# Shaping a nanobody against a bacterial hydrolase

We begin with a 122-residue nanobody, modelled with its CDR2 and framework against a helix of the target and its CDR3 alongside a strand. The target sequence comes from an alpha/beta fold hydrolase of Limosilactobacillus fermentum. All structures and binding outcomes here are computed estimates, and none has been measured.

Target: MELRADDGLRLNYQVVGHGQSLVFIHGFGGYQQVWTCQVEYFTSHGYQVVTYDQRNHGASQFDPNLDSIHRLSRDLQELLALPTITPPS

Starting nanobody: QVQLVESGGGLVQAGGSLRLSCAASGSTLSGLNTGWYRQAPGKQRELVAVIYSDGDTYYADSVEGRSTISSDNAKNTVYLQLSSLKPEDTAVYYCNALEFVPGEGLLVFAYWGQGTQVTVSS

Modelled complex:
Amino acid sequence: MELRADDGLRLNYQVVGHGQSLVFIHGFGGYQQVWTCQVEYFTSHGYQVVTYDQRNHGASQFDPNLDSIHRLSRDLQELLALPTITPPS
Amino acid sequence: QVQLVESGGGLVQAGGSLRLSCAASGSTLSGLNTGWYRQAPGKQRELVAVIYSDGDTYYADSVEGRSTISSDNAKNTVYLQLSSLKPEDTAVYYCNALEFVPGEGLLVFAYWGQGTQVTVSS
């Protein structure tokens, strides 16, 4: 699935399961599939699990001007606005 | 666990102002990223404003120039001041806080409040 960030960059993400949302964020140089085992575990235990490829990683688009951790944090916050990601009860 | 409680909503005439509050218990908000979101009837939830752990802020275009997000760490509270309110600002406003747990990569817990209704009449 793709999120279009407010600067137009497309980010690849997955949402699996239902319940309280957990977000797993890969480290520098990684990609979202590093979490495959954790996704299977937590979705089987009543969590909604969200993973994504950060900009410049995996299937997400490259941003040659990326110079701020605020942009990365805002990407997460825009992701959490998606209707498929359940607010807590 | 972390609980967030929004307050300060209500009915206000167009052109008016409100200050929304997000009070936390169970953990401190200092050092966290705190955001305000809103959802109007029949619309998707949208990001409104963010205050980052370093004190910097972000505002969505729809509220730029009409809003201020701030924190009072002594009261463990984040505020959203809205001014020049329009009927389009009518929505339930939610605060959220992100707790980052380092490890092999990064786990994030997202905490949400129950929401506070803002209604702007023309």

Numbering is sequential along each chain, with no antibody scheme applied. The binder's Leu106 and Val108 pair backbone to backbone with target Ile25 and Val23. Along the helix, binder Tyr52, Asp54 and Asp56 gather around target His70, while binder Tyr37, Leu47 and Val50 meet target Gln77. Each variant is built from, and compared with, the best design so far, which we call the parent sequence.

## 1. Asp54→Ser and Leu106→Gly

How would you tag the variant with Asp54→Ser and Leu106→Gly: better, worse or tie? A predicted tie, so the parent sequence stays. Serine gives up the hydrogen bond to target His70. Glycine loses the packing against target Ile25 but keeps the backbone bond, which needs no side chain. A new contact between binder Tyr111 and target Gln20 may offset the losses.

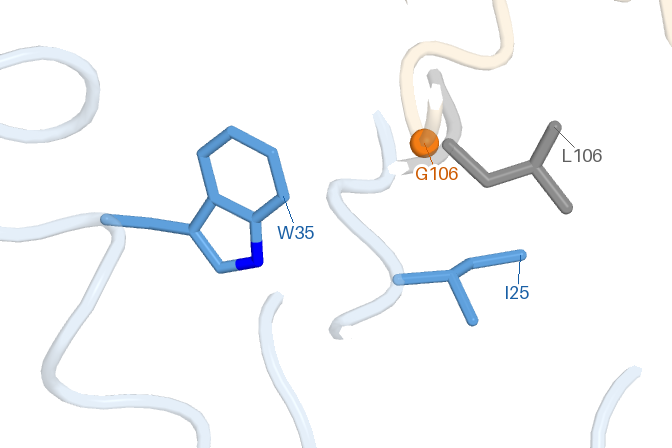
Leu106→Gly beside target Ile25 and Trp35, with the old side chain gray, the new residue orange and the target's residues blue. Here and below, any dashes link polar atoms that lie close in one sampled model; the discussion ignores those that don't recur across predictions.

## 2. Asp54→Thr and Asp56→Asn

Does the binder gain or lose affinity with Asp54→Thr and Asp56→Asn? Neither; predicted affinity is about the same, and we keep neither mutation. Both CDR2 aspartates touch target His70, whereas their neutral replacements find no lasting partner. Those acidic contacts therefore seem dispensable in this parent sequence.

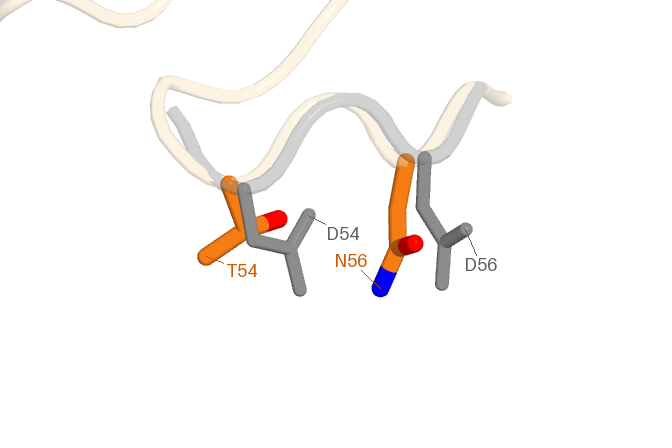
Asp54→Thr and Asp56→Asn, with the old binder laid onto the new pose and no target residue near enough to draw.

## 3. Asp56→Glu

Does Asp56→Glu damage binding? It doesn't; computed binding is stable, and the parent sequence stands. The longer acid still rests against target His70, and binder Tyr37 adds a hydrogen bond to target Gln77 without evident benefit.

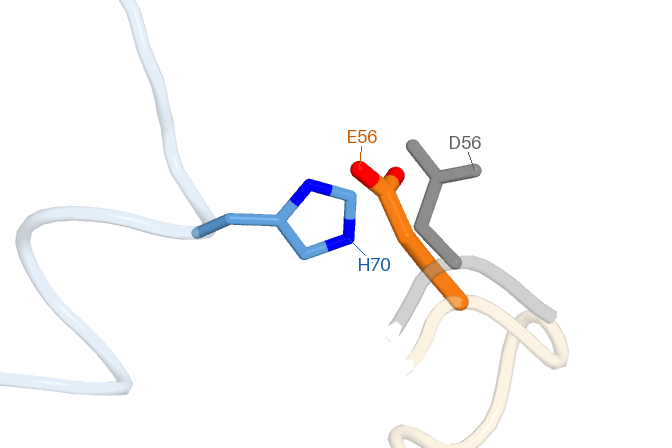
Asp56→Glu beside target His70.

## 4. Tyr52→Leu and Leu98→Asn

Should the pair Tyr52→Leu and Leu98→Asn be avoided? No, it boosts predicted binding, and both mutations enter the parent sequence. In CDR2, leucine keeps tyrosine's contacts with target His70 and Ser73. In CDR3, asparagine trades hydrophobic packing against target Leu76 and Leu80 for a hydrogen bond to target Gln77, a natural partner for another amide. Binder Phe100 also gains contact with target Ile25 and Ser73. These changes may seat the helix better, but we cannot credit either mutation alone.

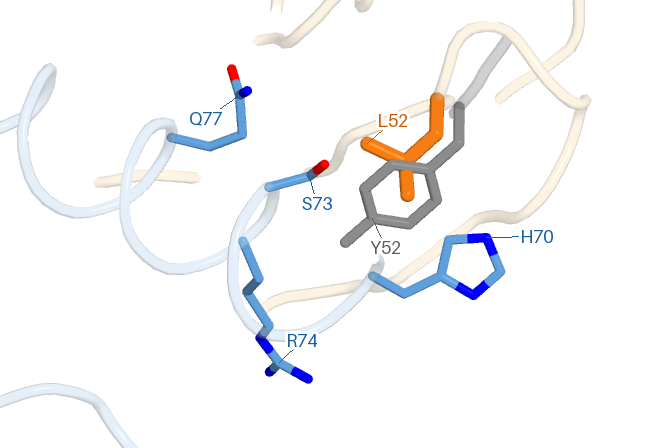
Tyr52→Leu among target His70, Ser73, Arg74 and Gln77.

## 5. Leu52→Ile and Phe109→His

Would Leu52→Ile with Phe109→His make this binder worse or better? Worse, by prediction, so both are dropped. In the parent sequence, the leucine touches target His70 and Ser73, and the CDR3 phenylalanine lies against target Leu22. The variant cannot be placed reliably, so its contacts offer no explanation. Branching nearer the backbone could be the trouble, as could a polar ring beside a leucine.

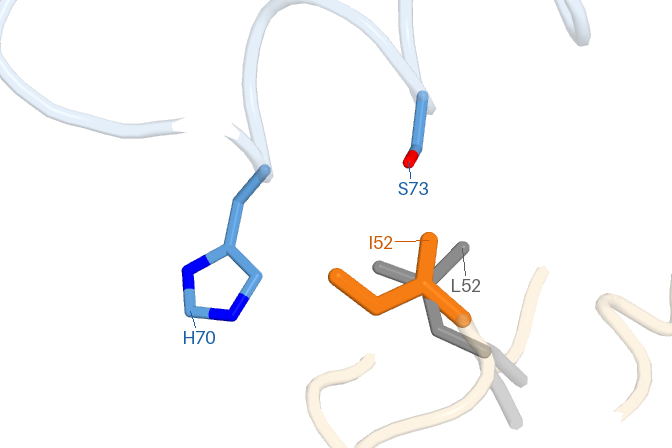
Leu52→Ile beside target His70 and Ser73.

## 6. Asn98→Tyr

What verdict would you give Asn98→Tyr? Unfavourable; modelled binding goes down, and asparagine stays. Its small amide hydrogen-bonds to target Gln77, whereas tyrosine yields no trustworthy arrangement of the complex. Perhaps the ring is too bulky for this spot against the helix, which accommodates both leucine and asparagine.

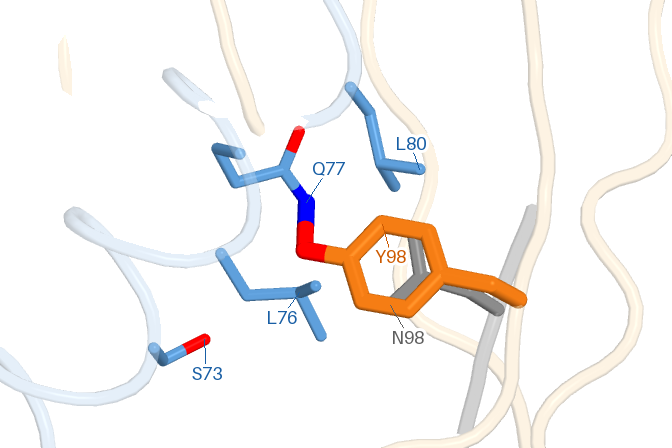
Asn98→Tyr near target Ser73, Leu76, Gln77 and Leu80.

## 7. Val50→Arg and Asp56→Leu

Better, worse or tie for Val50→Arg with Asp56→Leu? Far worse in the prediction, and neither is kept. The parent sequence sets the valine against target Gln77 and hydrogen-bonds the aspartate to target His70. With no dependable structure for the variant, we can only reason from chemistry: a long, charged arginine may crowd the helix, and leucine's side chain cannot form that bond.

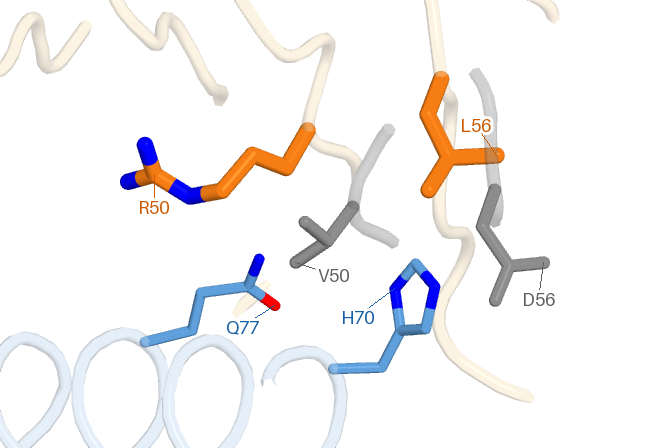
Val50→Arg and Asp56→Leu with target His70 and Gln77.

## 8. Leu52→Val

Does the Leu52→Val variant gain or lose affinity? It is predicted to lose affinity, so leucine remains. Leucine reaches target His70 and Ser73, but with valine the binder's placement becomes uncertain. Valine is shorter and, like isoleucine, branches at its beta carbon. Tyrosine and leucine both branch farther out, which may be the shape this site prefers.

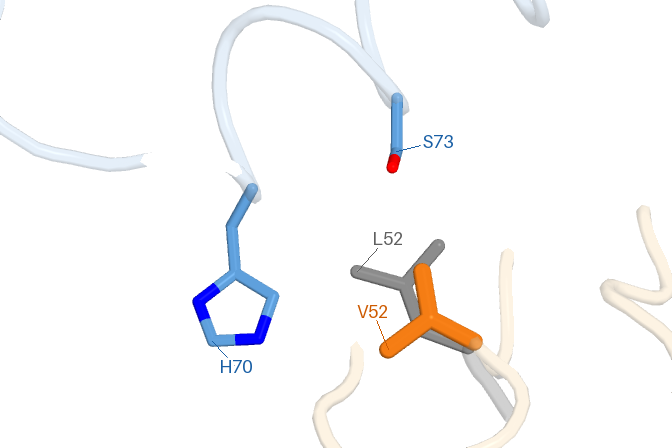
Leu52→Val beside target His70 and Ser73.

## 9. Gly105→Ser and Leu107→Ile

Do Gly105→Ser and Leu107→Ile damage binding? They don't; predicted binding improves greatly, and both are carried forward. Glycine only grazes the target, whereas serine hydrogen-bonds to the backbone of target Gly27 and leans on target Trp35. Isoleucine retains leucine's contacts with target Leu22 and Phe24 and reaches the same tryptophan. Together, a polar anchor and broader hydrophobic contact plausibly secure CDR3 along the strand, though their shares are unknown.

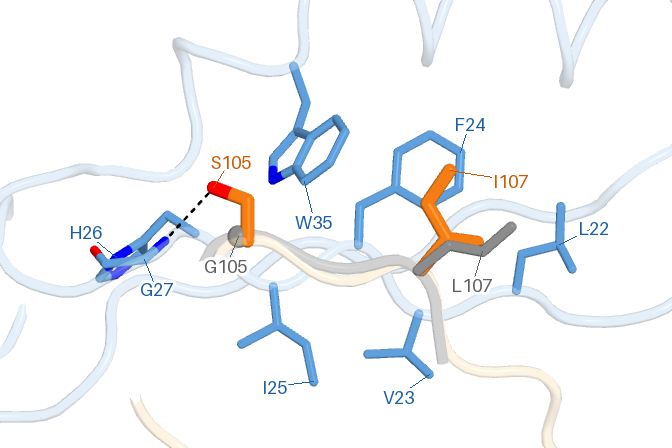
Gly105→Ser and Leu107→Ile along target Leu22 through Gly27 and Trp35.

## 10. Val50→Gln and Pro102→Phe

Should we steer clear of Val50→Gln with Pro102→Phe? Yes, computed binding drops sharply, and the parent sequence stays. Glutamine still touches target Gln77 and adds a hydrogen bond to target Ser73. In CDR3, phenylalanine meets target Phe28, Ile69 and Leu72, just as proline does. These local contacts do not explain the drop. Losing proline's rigidity may matter, or the binder may shift, since its framework Arg45 loses bonds to the target backbone and its Tyr37 leaves target Leu80.

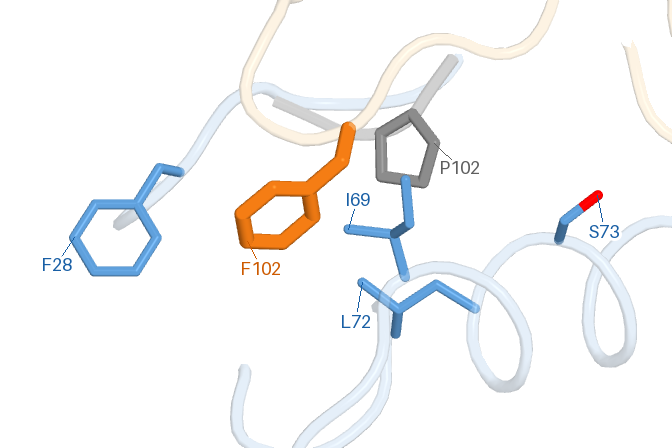
Pro102→Phe among target Phe28, Ile69, Leu72 and Ser73.

## 11. Leu52→Thr and Phe100→Leu

Suppose we make Leu52→Thr and Phe100→Leu: is binding worse or better? It is predicted to be far worse, and both are discarded. In the parent sequence, the leucine meets target His70 and Ser73, while the phenylalanine spans the target's strand and helix through Ile25, Ser73 and Leu76. No convincing complex emerges for the variant. Threonine is another beta-branched residue, and a leucine may not bridge as the ring does, so either could be responsible.

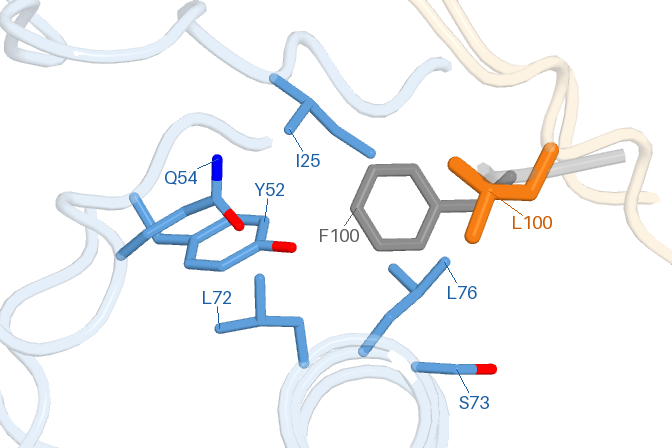
Phe100→Leu among target Ile25, Tyr52, Gln54, Leu72, Ser73 and Leu76.

## 12. Leu106→Val

What is your verdict on Leu106→Val? Favourable; expected binding goes up, and valine joins the parent sequence. The backbone bond to target Ile25 persists, and valine packs against that residue, which leucine by this stage no longer does. Binder Ser105 also gains contact with target His26. Valine's preference for strand conformations may help, although the earlier tie involving glycine suggests that the position is forgiving.

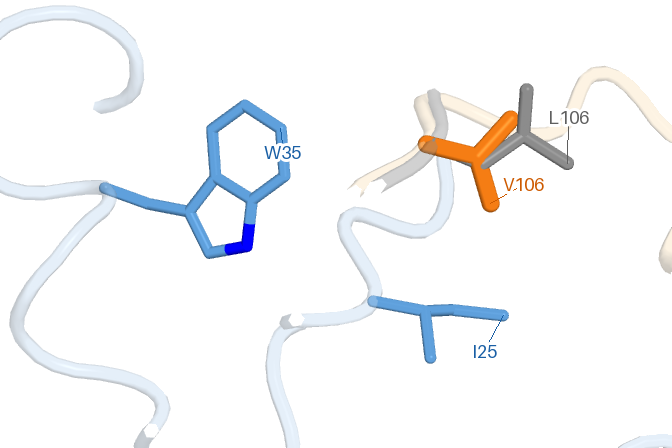
Leu106→Val beside target Ile25 and Trp35.

## 13. Tyr58→His and Val106→Met

Which tag fits Tyr58→His with Val106→Met: better, worse or tie? Better, as modelled, and we keep both. In CDR2, histidine preserves tyrosine's contact with target Arg74 and hydrogen-bonds to target Asp6, a bond the parent sequence lacks. Methionine holds the backbone bond to target Ile25 but loses valine's packing, so that packing appears optional. The histidine bond is a plausible source of the gain, though neither mutation is tested alone.

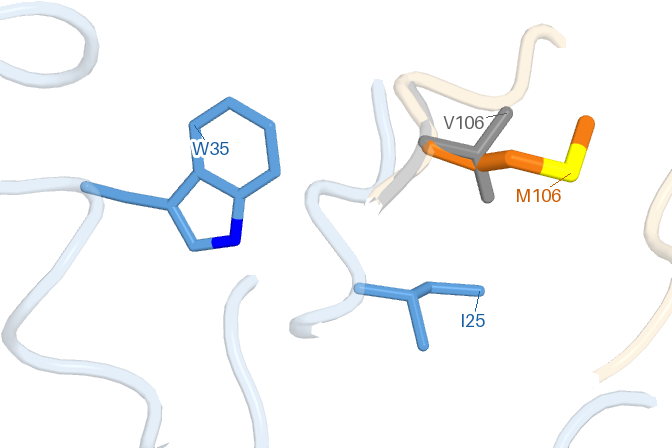
Val106→Met beside target Ile25 and Trp35.

## 14. Gly103→Tyr and Ser105→Gly

Is affinity gained or lost with Gly103→Tyr and Ser105→Gly? Predicted affinity falls, so neither goes forward. Tyrosine keeps glycine's backbone bond to target Phe28 and adds packing against target Phe28, Ile69 and Leu72, while binder Pro102 loses touch with that phenylalanine. Removing serine costs the bond to target Gly27 and leaves only faint contact with target His26 and Trp35. The added ring apparently cannot make up for these losses, and may compete with the proline.

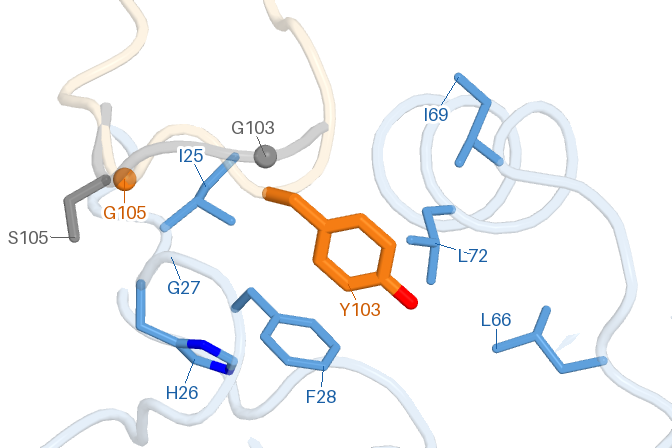
Gly103→Tyr and Ser105→Gly near target Ile25 through Phe28, Leu66, Ile69 and Leu72.

## 15. Ser105→Ile

Does Ser105→Ile harm binding? It does; modelled binding suffers badly, and serine stays. Isoleucine still touches target Trp35 but loses target His26 and has no polar group for the backbone of target Gly27. Binder Pro102 and Gly103 also lose their hold on target Phe28, suggesting that the bulkier side chain disturbs the neighbouring loop.

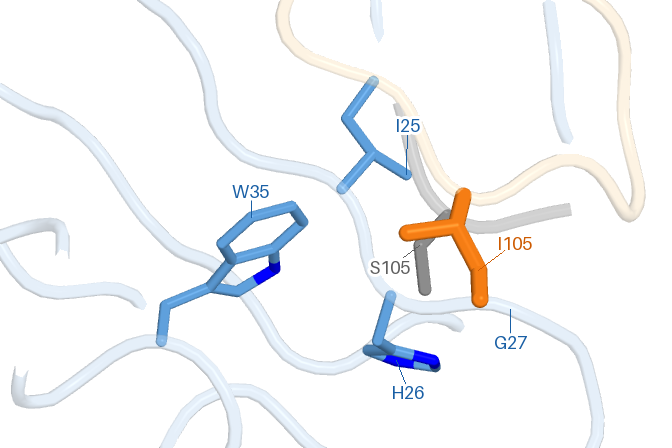
Ser105→Ile beside target Ile25, His26, Gly27 and Trp35.

## 16. Ser105→Asp

Should Ser105→Asp be avoided? Not necessarily; it is predicted to be neutral, and the parent sequence stands. Aspartate loses the contact with target His26 but keeps both the bond to the backbone of target Gly27 and the packing against target Trp35. Serine and aspartate make that bond while glycine and isoleucine do not, so it is probably what matters here.

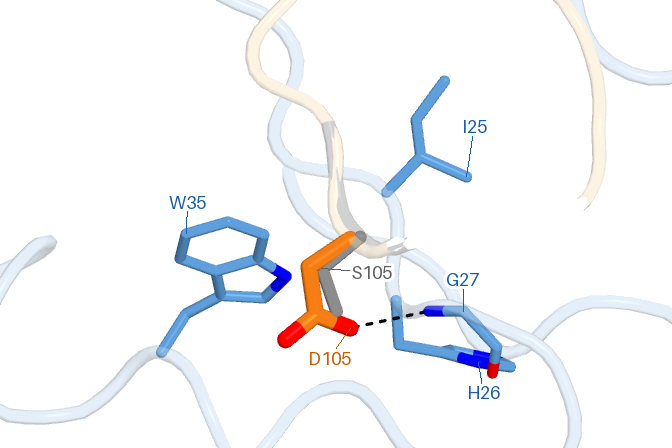
Ser105→Asp beside target Ile25, His26, Gly27 and Trp35.

## What does this target want?

The best design is variant 13, predicted to bind far better than the start, with a confidently modelled interface. Relative to the starting nanobody, it carries Tyr52→Leu, Tyr58→His, Leu98→Asn, Gly105→Ser, Leu106→Met and Leu107→Ile.

Final nanobody: QVQLVESGGGLVQAGGSLRLSCAASGSTLSGLNTGWYRQAPGKQRELVAVILSDGDTHYADSVEGRSTISSDNAKNTVYLQLSSLKPEDTAVYYCNANEFVPGESMIVFAYWGQGTQVTVSS

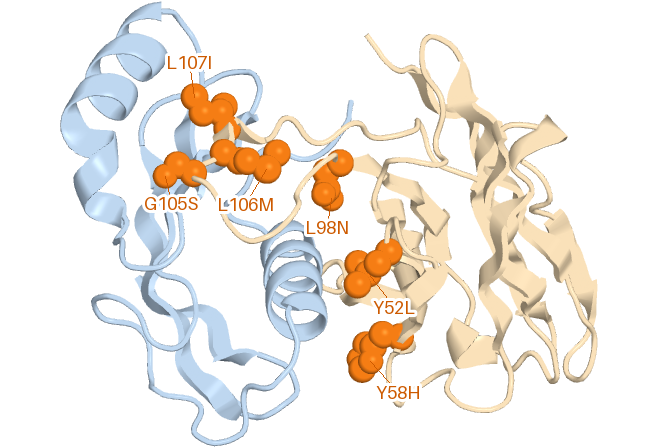
The whole final complex, with the target pale blue, the binder pale orange and the side chains that differ from the start as orange spheres.

The predictions favour a binder that holds strand and helix together. Along the strand, binder positions 103, 106 and 108 bond through their backbones to target Phe28, Ile25 and Val23, and position 106 accepts varied side chains. Binder position 105 calls for a small polar group that reaches the backbone of target Gly27, with a hydrophobic isoleucine at 107 covering target Leu22, Phe24 and Trp35.

Between strand and helix, the favoured designs retain the binder's aromatic Phe100 and rigid Pro102. On the helix, they place binder Leu52 against target His70 and Ser73, and the binder's compact Val50, polar Asn98 and framework Tyr37 around target Gln77. Binder His58 offers a hydrogen bond to target Asp6, while the acids at binder positions 54 and 56 seem replaceable, at least in the starting design.

The predictions argue most directly against giving the binder isoleucine at 105, tyrosine at 98 or valine at 52. Other beta-branched residues at 52, long side chains at 50, and replacements for its Phe100, Pro102, Gly103 or Phe109 also deserve caution, though that evidence comes only from paired mutations.